Minibinder variants against a V-type ATPase subunit

The target was a V-type ATPase subunit from Oscillospiraceae.

Target sequence: MLTSFSSKAIMAKCKAMYGQHLTAQQYQELMHCTSVSAIASYLKEEPAYQQALASVRPDAIYRAQLERMLRKSRHAQYAGLMRYDFSASDSFYRCLMRTGEIEQILELIRLLNAGYPERFAKQYPVFLEHGASFSFEALAQVREFPQLLQVLERTPYAKALEPFQPEEAGQSIDYTGCETALYADYYRRLEQTVDQLFRGRVRSQLQELIETHVELINIRTIYRMKTFFPDAEPDRIRRLLLPSWRRISAAELEQFLSAPTAGEFRTALSGSRYSKYFGSDDLVDIDYRADRVEYHLARRFMHFASDAPTAFMAFMVLTQLELENIVTIIEAVRYGTPPEEIASMLIL

Starting binder: NKAFKRLIVKFFRFFLSFERFFHSFSGFNRGAFKFFKEFEEFTMEVLRKLRKAMKKGTSEEEAEALMRQFIEELREMARKIYKKYEKRN

Backbone model:
């Protein structure tokens, strides 16, 4: 009874918050803004963003600050949905929210490599402290990798990061290795949670959303490595991949990794179950095409879902895609891009 | 001039894809900040050149060749950044 009521409440709230996403007309208005300040002013008036941007002064904000505040708003929206979670599936929604912790750990690692770890205290979202697996205050005091491991010692993050400890203080940390290890553990645990908590159609829907997302990350990683680093060894690329696949077979993966060029990888990909999306002449816009795959999938589940877990996960995907649209607009406006060019870049 | 607008959109999408990849991949050390600033300045210059070529009525074939040249220059900048971080690991 309480589980059924909690699920109906979460479902209804997801639909309502999705209804607050930007419309085509609102995107048109945003694309015609001439500055980051104008974009910030516009978003401050929109229901989805006004609370997250309430303290922002549009005339004083710059691009990086606005983008950080928008990323925080995403997690604030998810936290707002968690207020309706009264069920045993609490571990599922909290598991999904662990991406916020991973993002902050990676931001600290980035700052350690840049030589500015003290900046972390000024940047992390305070609302993430609620229910956190570790002390954000302690994380903000980290100045070296061994201290990071101590702060995280009671979490699965420490074990994932342990292999990446530099031999000497001051040496660069392998950020990409850390990122892959943290997200590989996260998605493995998320899939285990879905398998443990759900059955039937709900489990199948959640697995499709999760596995498609991870597989598209891997496909984009392979293409980017083939495109930007054509001399990279197949084993180097393999170490950057997450361990979840759905439509790509093991044989196809070996074909992708062994392809000598991005063109040969493209040909192999065009022969896969993704041919509909990636079978065109070049893949310079692979991120856009991958986003369209996830958009269509999440829109379908948002429309058809009769259960809270699927609706929540679809909402998270669609919210992330709206964030990427806004970031694209911010970047394009900053570069003086005409609105008609911006429009062709958005996922709508 | 639709052909030029299409090429500019492709180049900007390539720039955004490259930027996202390098933010995730590089882990940003102090040298990376300098290279990223240079990359941003180069991107602004490329966009300016492409729009200037559009106004001059440069052929679609010449514009596409120019775009390919700029993409290769961006790939070379990426290789420098990658090799610097690889040696430090």
């Amino acid at each position: 009874m309480l589980t059924s009521f909690s699920s109906k409440a979460i479902m209804a709230k997801c639909k309502a918050m999705y209804g607050q996403h930007l419309t085509a007309q609102q995107y048109q208005e945003l694309m015609h803004c001439t500055s980051v300040s104008a974009i910030a002013s516009y978003l401050k008036e929109e229901p989805a963003y006004q609370q997250a941007l309430a303290s922002v002064r549009p005339d004083a904000i710059y691009r990086a600050q606005l983008e950080r505040m928008l990323r925080k708003s995403r997690h604030a929206q998810y936290a707002g949905l968690m207020r309706y979670d009264f069920s045993a599936s609490d571990s599922f929604y909290r598991c999904l929210m662990r991406t916020g912790e991973i993002e902050q750990i990676l931001e600290l690692i980035r700052l350690l490599n840049a030589g500015y770890p003290e900046r972390f205290a000024k940047q992390y979202p305070v609302f993430l402290e609620h229910g956190a697996s570790f002390s954000f205050e302690a994380l903000a005091q980290v100045r070296e990798f061994p201290q990071l491991l101590q702060v995280l010692e009671r979490t699965p993050y420490a074990k994932a990061l342990e292999p990446f400890q530099p031999e000497e203080a001051g040496q660069s940390i392998d950020y990409t290795g850390c990122e892959t290890a943290l997200y590989a553990d996260y998605y493995r645990r998320l899939e285990q949670t879905v398998d443990q908590l759900f059955r039937g159609r709900v489990r199948s829907q959640l697995q499709e959303l999760i596995e498609t997302h991870v597989e598209l990350i891997n496909i984009r990683t392979i293409y980017r490595m083939k495109t930007f680093f054509p001399d990279a060894e197949p084993d180097r690329i393999r170490r950057l991949l997450l361990p979840s696949w759905r439509r790509i077979s093991a044989a196809e993966l070996e074909q992708f990794l062994s392809a000598p060029t991005a063109g040969e990888f493209r040909t192999a990909l065009s022969g896969s179950r993704y041919s509909k999306y990636f079978g065109s002449d070049d893949l310079v816009d692979i991120d856009y095409r991958a986003d369209r795959v996830e958009y269509h999938l999440a829109r379908r589940f948002m429309h058809f879902a009769s259960d809270a877990p699927t609706a929540f996960m679809a909402f998270m995907v669609l919210t992330q895609l709206e964030l990427e649209n806004i970031v694209t607009i911010i970047e394009a406006v900053r570069y003086g891009t005409p609105p008609e060019e911006i429009a062709s870049m958005l996922i709508l | 001039n639709k052909a030029f607008k299409r090429l500019i959109v492709k180049f900007f999408r390539f720039f955004l894809s490259f930027e996202r990849f390098f933010h995730s991949f590089s882990g940003f050390n102090r040298g990376a900040f300098k290279f990223f600033k240079e990359f941003e300045e180069f991107t602004m210059e490329v966009l300016r050149k492409l729009r200037k070529a559009m106004k001059k009525g440069t052929s679609e074939e010449e514009a596409e060749a120019l775009m390919r040249q700029f993409i290769e220059e961006l790939r070379e900048m990426a290789r420098k950044i990658y090799k610097k971080y690889e040696k430090r690991n």

All structures and binding outcomes here were computed, and none was tested experimentally.

Variant 1. Binder helix 1 received arginine in place of Lys5, which had no steady contact, and tyrosine in place of Phe25, which lay against target Thr176, Phe229 and Leu240. The pair improved predicted binding and was kept. Arg5 reached target Glu340, while Tyr25 stayed on Phe229 and hydrogen-bonded to Arg236; either gain could have helped.

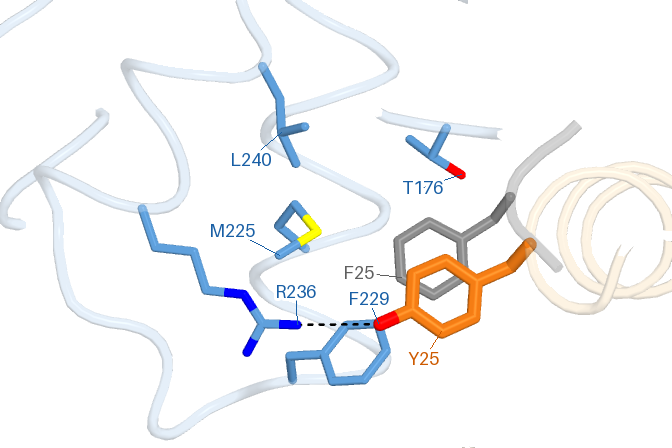
Tyrosine in place of Phe25 near target Phe229 and Arg236, with the old side chain gray, the new orange and target residues blue. In every panel, a dashed line is a polar contact in that particular model; some don't hold up in repeat predictions, and the text doesn't count them.

Variant 2. Glycine in place of Arg20 (helix 1) and lysine in place of Arg51 (helix 2) altered residues salt-bridged to target Glu324 and Glu341, respectively. The result was predicted to be a far poorer binder, with no reliable placement. Glycine removes a charge and destabilizes helices, and lysine may not reproduce arginine's reach.

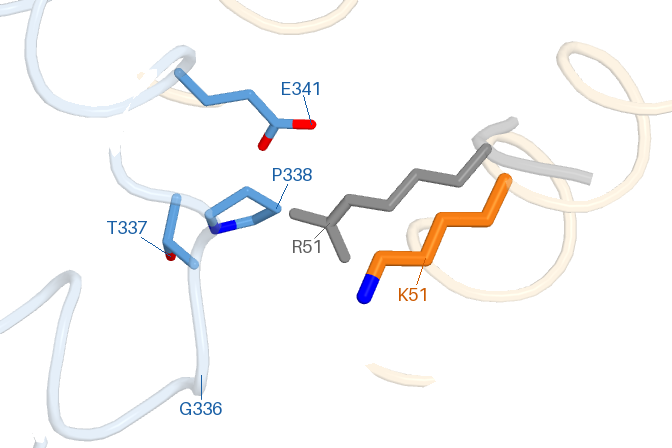
Lysine in place of Arg51 near target Glu341, overlaid on the earlier pose.

Variant 3. The edits were lysine in place of Arg13, arginine in place of Phe21 (both helix 1) and proline in place of Arg30 (helix 2). The old residues had contacted, respectively, the target's Asp285 region, its Arg224, Phe228 and Phe229, and its Tyr116. The modelled hold loosened. Lys13 preserved the contacts, but Arg21 traded aromatic packing for an uncompensated charge beside Arg224, and Pro30 only grazed Tyr116, both plausible costs.

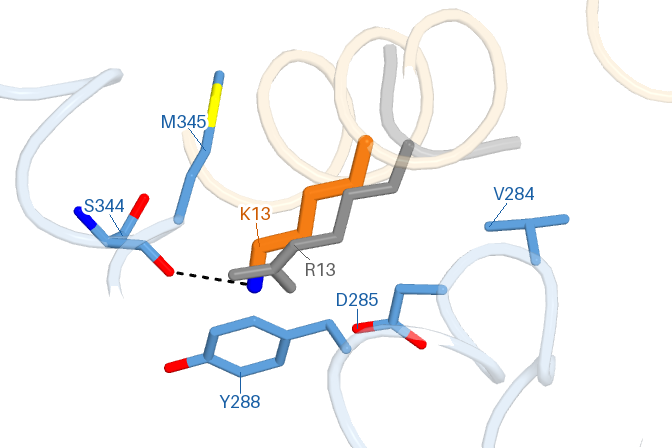
Lysine in place of Arg13 near target Asp285, Tyr288 and Ser344.

Variant 4. Helix 1 took tyrosine in place of both Phe14, which rested on target Phe228 and Val284, and Ser24, which hydrogen-bonded to Glu179. This variant was expected to bind less strongly. Tyr24 added target contacts, including Thr180, but Tyr14 and binder Ile71 both left Val284, suggesting that the hydroxyl disturbed a hydrophobic patch.

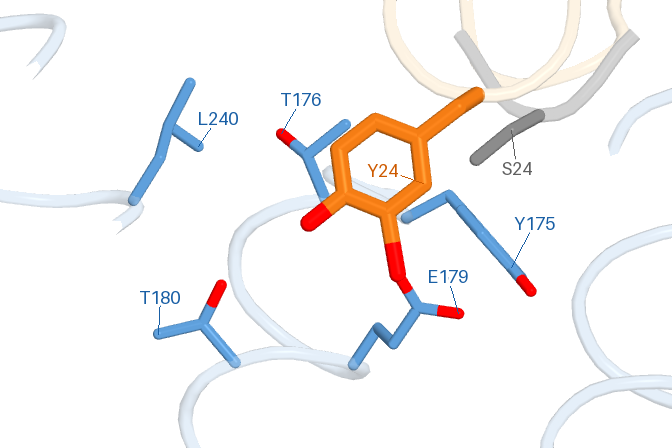
Tyrosine in place of Ser24 near target Thr176, Glu179 and Thr180.

Variant 5. Glutamine in place of Arg13 changed a salt-bridge partner of target Asp285, and arginine in place of Met44 (helix 2) changed a residue resting on Tyr335. The modelled complex appeared more stable, and both edits stayed. Gln13 gave up the bridge but still packed against Asp285 and Met345. Arg44 kept Tyr335 and hydrogen-bonded to the target's Arg334 backbone, while binder Arg5 bridged Glu340 and Glu341, gains that perhaps outweighed the loss.

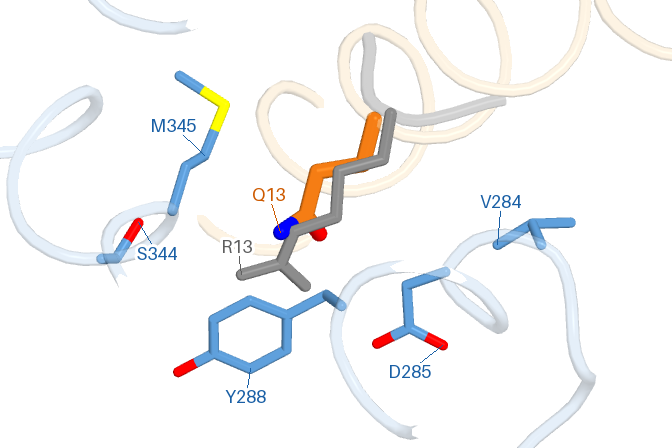
Glutamine in place of Arg13 near target Asp285 and Met345.

Variant 6. This combined alanine in place of Arg44, glutamine in place of Arg51 and leucine in place of Arg75 (helix 3). The arginines had engaged target Arg334 and Tyr335, Glu341, and Thr227 and Phe228, respectively. Predicted affinity fell sharply. Leu75 retained its packing, whereas Ala44 and Gln51 held nothing steadily, so losing the helix 2 anchors was the likely cause.

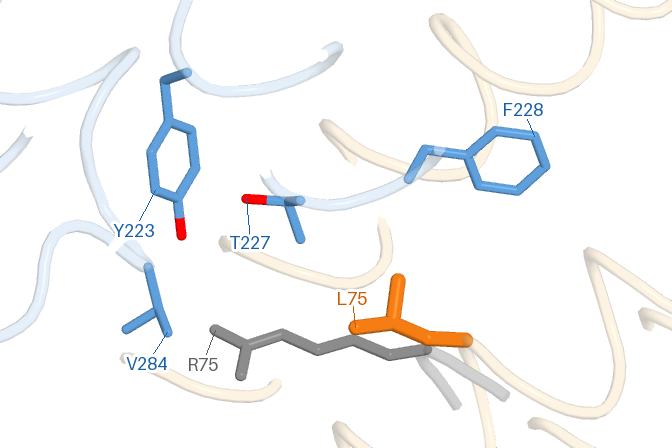
Leucine in place of Arg75 near target Thr227 and Phe228.

Variant 7. Glutamine in place of Ser24, beside target Glu179, came with lysine in place of Arg75, which lay on Thr227 and Phe228. Computed binding improved, making this the best design so far. Lys75 kept only Thr227, but binder Ala78 met Phe228. Gln24 hydrogen-bonded to Glu179 and, through the backbone, to Thr176; its longer polar side chain may have fitted better.

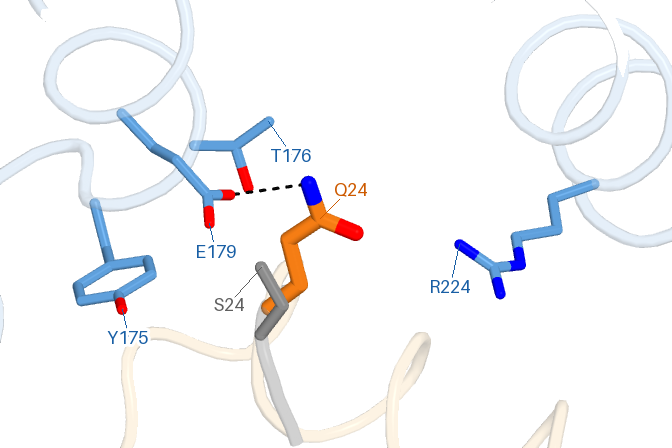
Glutamine in place of Ser24 near target Thr176 and Glu179.

Variant 8. The edits were glutamine in place of Arg20, then without a steady partner, and lysine in place of Glu40 (helix 2), which salt-bridged target Arg334 and hydrogen-bonded to Tyr335. The prediction was a poorer binder than the best design so far. Gln20 made only glancing contact, and Lys40 sat near target Arg63 and Arg334, probably turning attraction into repulsion.

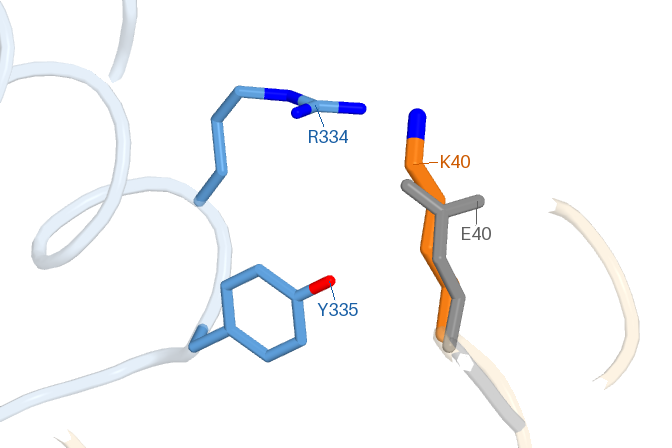
Lysine in place of Glu40 near target Arg334 and Tyr335.

Variant 9. Three aromatics changed: leucine in place of Phe18 (helix 1), arginine in place of Phe21 and aspartate in place of Phe28 (a loop). The first two had lain on target Phe228 and its surroundings, the third on Arg110 and Tyr175. The predicted hold tightened, and all three were carried forward. The binder shifted: Leu18 kept Phe228, Asp28 skimmed Ala64 and Arg68, and Arg21, though still near Arg224, salt-bridged Glu179. That partner, absent in variant 3, may have made the arginine acceptable.

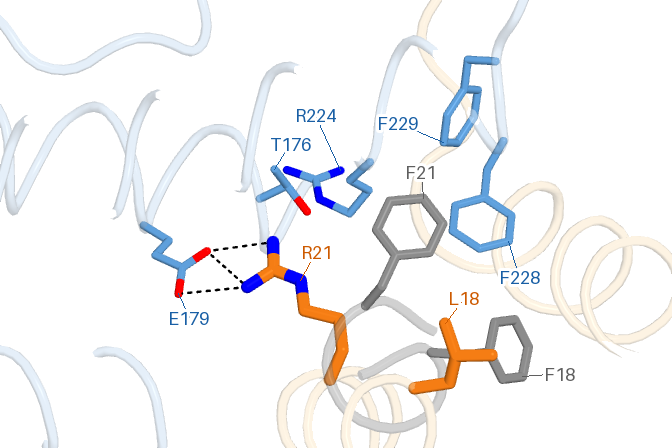
Arginine in place of Phe21 and leucine in place of Phe18 near target Glu179, Arg224 and Phe228.

Variant 10. Helix 1 received lysine in place of Gln13, which touched target Asp285 and Met345, and alanine in place of Leu16, which packed against Glu331. Binding was expected to be much weaker, and no dependable pose emerged. Lysine had preserved contacts at this position in variant 3, making the lost leucine bulk the likelier culprit.

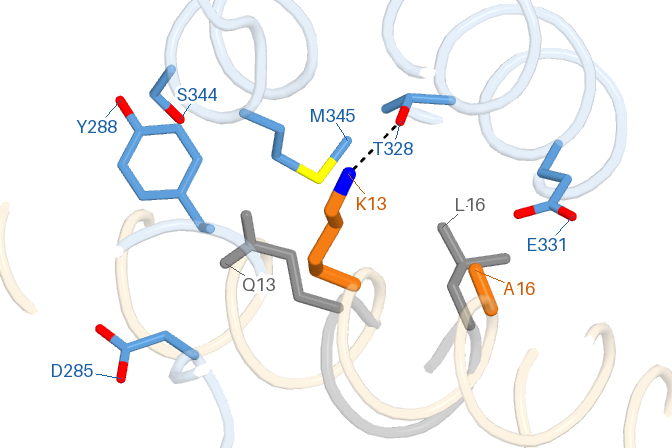
Lysine in place of Gln13 and alanine in place of Leu16 near target Asp285, Glu331 and Met345.

Variant 11. Tyrosine in place of Phe15, which rested on target Tyr335, accompanied histidine in place of Glu19, which sat near the like-charged Glu331, both in helix 1. The modelled complex appeared about as stable as the best design so far, which was retained. Tyr15 hydrogen-bonded to target Glu331 and Tyr335, and His19 to Glu67. Exposed hydrogen bonds may do little more than replace water.

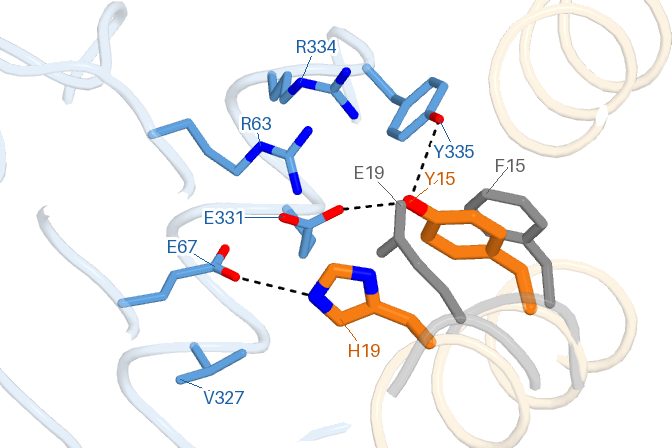
Histidine in place of Glu19 and tyrosine in place of Phe15 near target Glu67, Glu331 and Tyr335.

Variant 12. Asparagine in place of both Glu19 and Arg20 came with proline in place of Glu40. Glu19 had faced target Glu331, Arg20 again bridged Glu324, and Glu40 only brushed Arg334 and Tyr335. Predicted affinity weakened greatly, leaving the placement uncertain. The missing bridge could have mattered, as could putting poor helix formers into two helices.

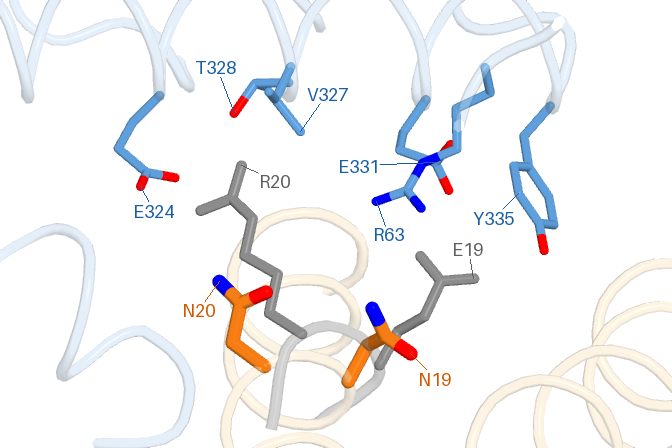
Asparagine in place of Arg20 and Glu19 near target Glu324 and Glu331, overlaid on the earlier pose.

Variant 13. The edits were glutamate in place of Asp28, which skimmed target Ala64 and Arg68, and threonine in place of Arg51, the partner of Glu341. The computed binding was far worse, without a trustworthy pose. The loop edit was conservative, so suspicion fell on threonine, too short and uncharged to maintain the salt bridge.

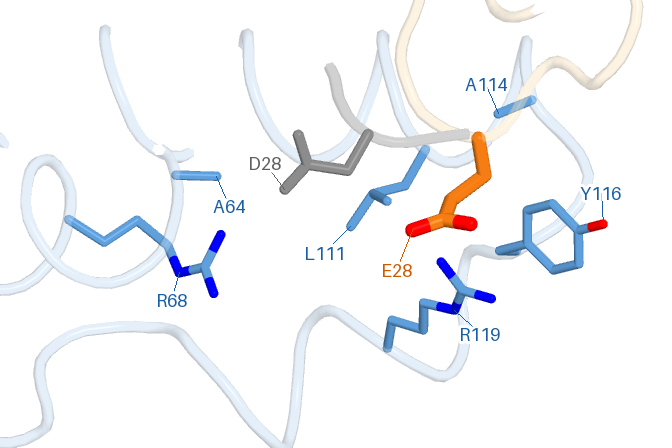
Glutamate in place of Asp28 near target Ala64 and Arg68, overlaid on the earlier pose.

Variant 14. Histidine in place of Arg20, asparagine in place of Arg51 and serine in place of Lys75 changed residues contacting target Glu324, Glu341, and Thr227 and Phe228, respectively. A much poorer binder was predicted, with no convincing docking. Shortening three basic side chains probably removed anchors from all three helices.

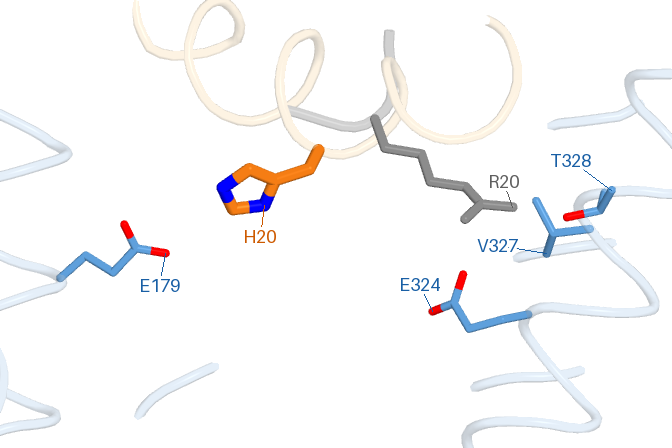
Histidine in place of Arg20 near target Glu324, overlaid on the earlier pose.

Variant 15. Tyrosine in place of Phe15, beside target Tyr335, was paired with methionine in place of Tyr85 (helix 3), which had no stable contact. The modelled hold was essentially unchanged, and neither edit was kept. Tyr15 hydrogen-bonded to Tyr335 while Met85 stayed unengaged, again suggesting that the hydroxyl added little.

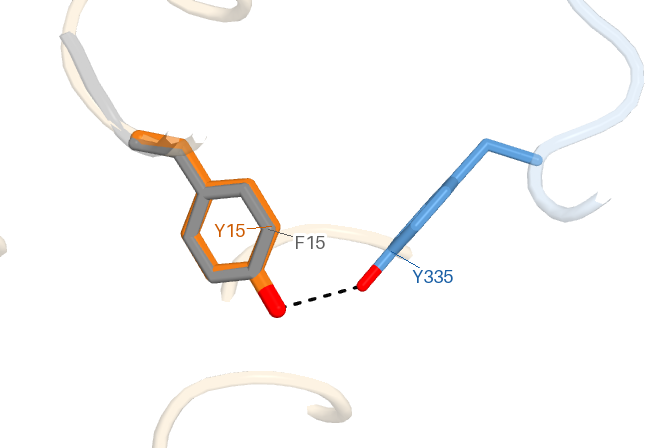
Tyrosine in place of Phe15 beside target Tyr335.

Variant 16. Methionine in place of Glu86 (helix 3) came with asparagine in place of Lys87, a loop residue without steady contacts. Glu86 had salt-bridged target Arg224, hydrogen-bonded to Thr176 and touched Phe229. The variant was expected to bind less strongly. Met86 merely rested on Thr176 and Asn87 grazed Phe229 and Arg236, probably poor compensation for the lost charge pair.

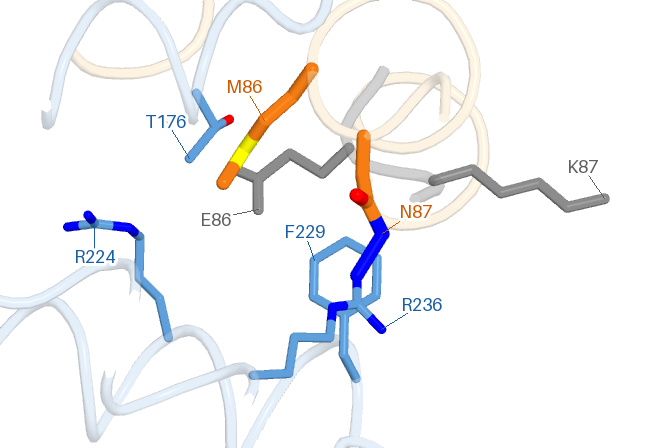
Methionine in place of Glu86 and asparagine in place of Lys87 near target Thr176, Arg224 and Arg236.

Variant 9 was the best overall, combining the edits of variants 1, 5, 7 and 9. It had a confidently modelled interface and far better predicted binding than the start.

Final binder: NKAFRRLIVKFFQFFLSLERRFHQYSGDNRGAFKFFKEFEEFTREVLRKLRKAMKKGTSEEEAEALMRQFIEELKEMARKIYKKYEKRN

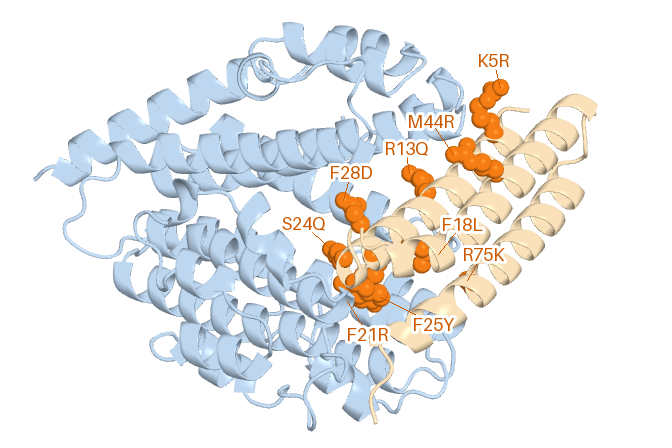
The final complex, with the target pale blue, the binder pale orange and side chains differing from the start as orange spheres.

The predictions favored hydrophobic packing flanked by long, charged side chains, although no edit was tested alone. Binder Phe14, Leu18 and Tyr82 covered target Phe228, Phe12 and Phe15 covered Tyr335, and Leu16 rested against Glu331. Binder Arg5, Arg20, Arg21 and Arg51 paired with target Glu340, Glu324, Glu179 and Glu341, respectively, while binder Glu86 paired with Arg224. Glutamine at binder positions 13 and 24, arginine at 44 and lysine at 75 also featured in the favored combinations.

Above all, the predictions favored keeping Arg51 and Arg20: every variant replacing either fared worse, and always far worse when Arg51 was involved. They also argued against shrinking Leu16, placing lysine at position 40, introducing helical prolines and removing the acid at 86. Extra hydrogen bonds from tyrosine at 15 brought no clear predicted benefit.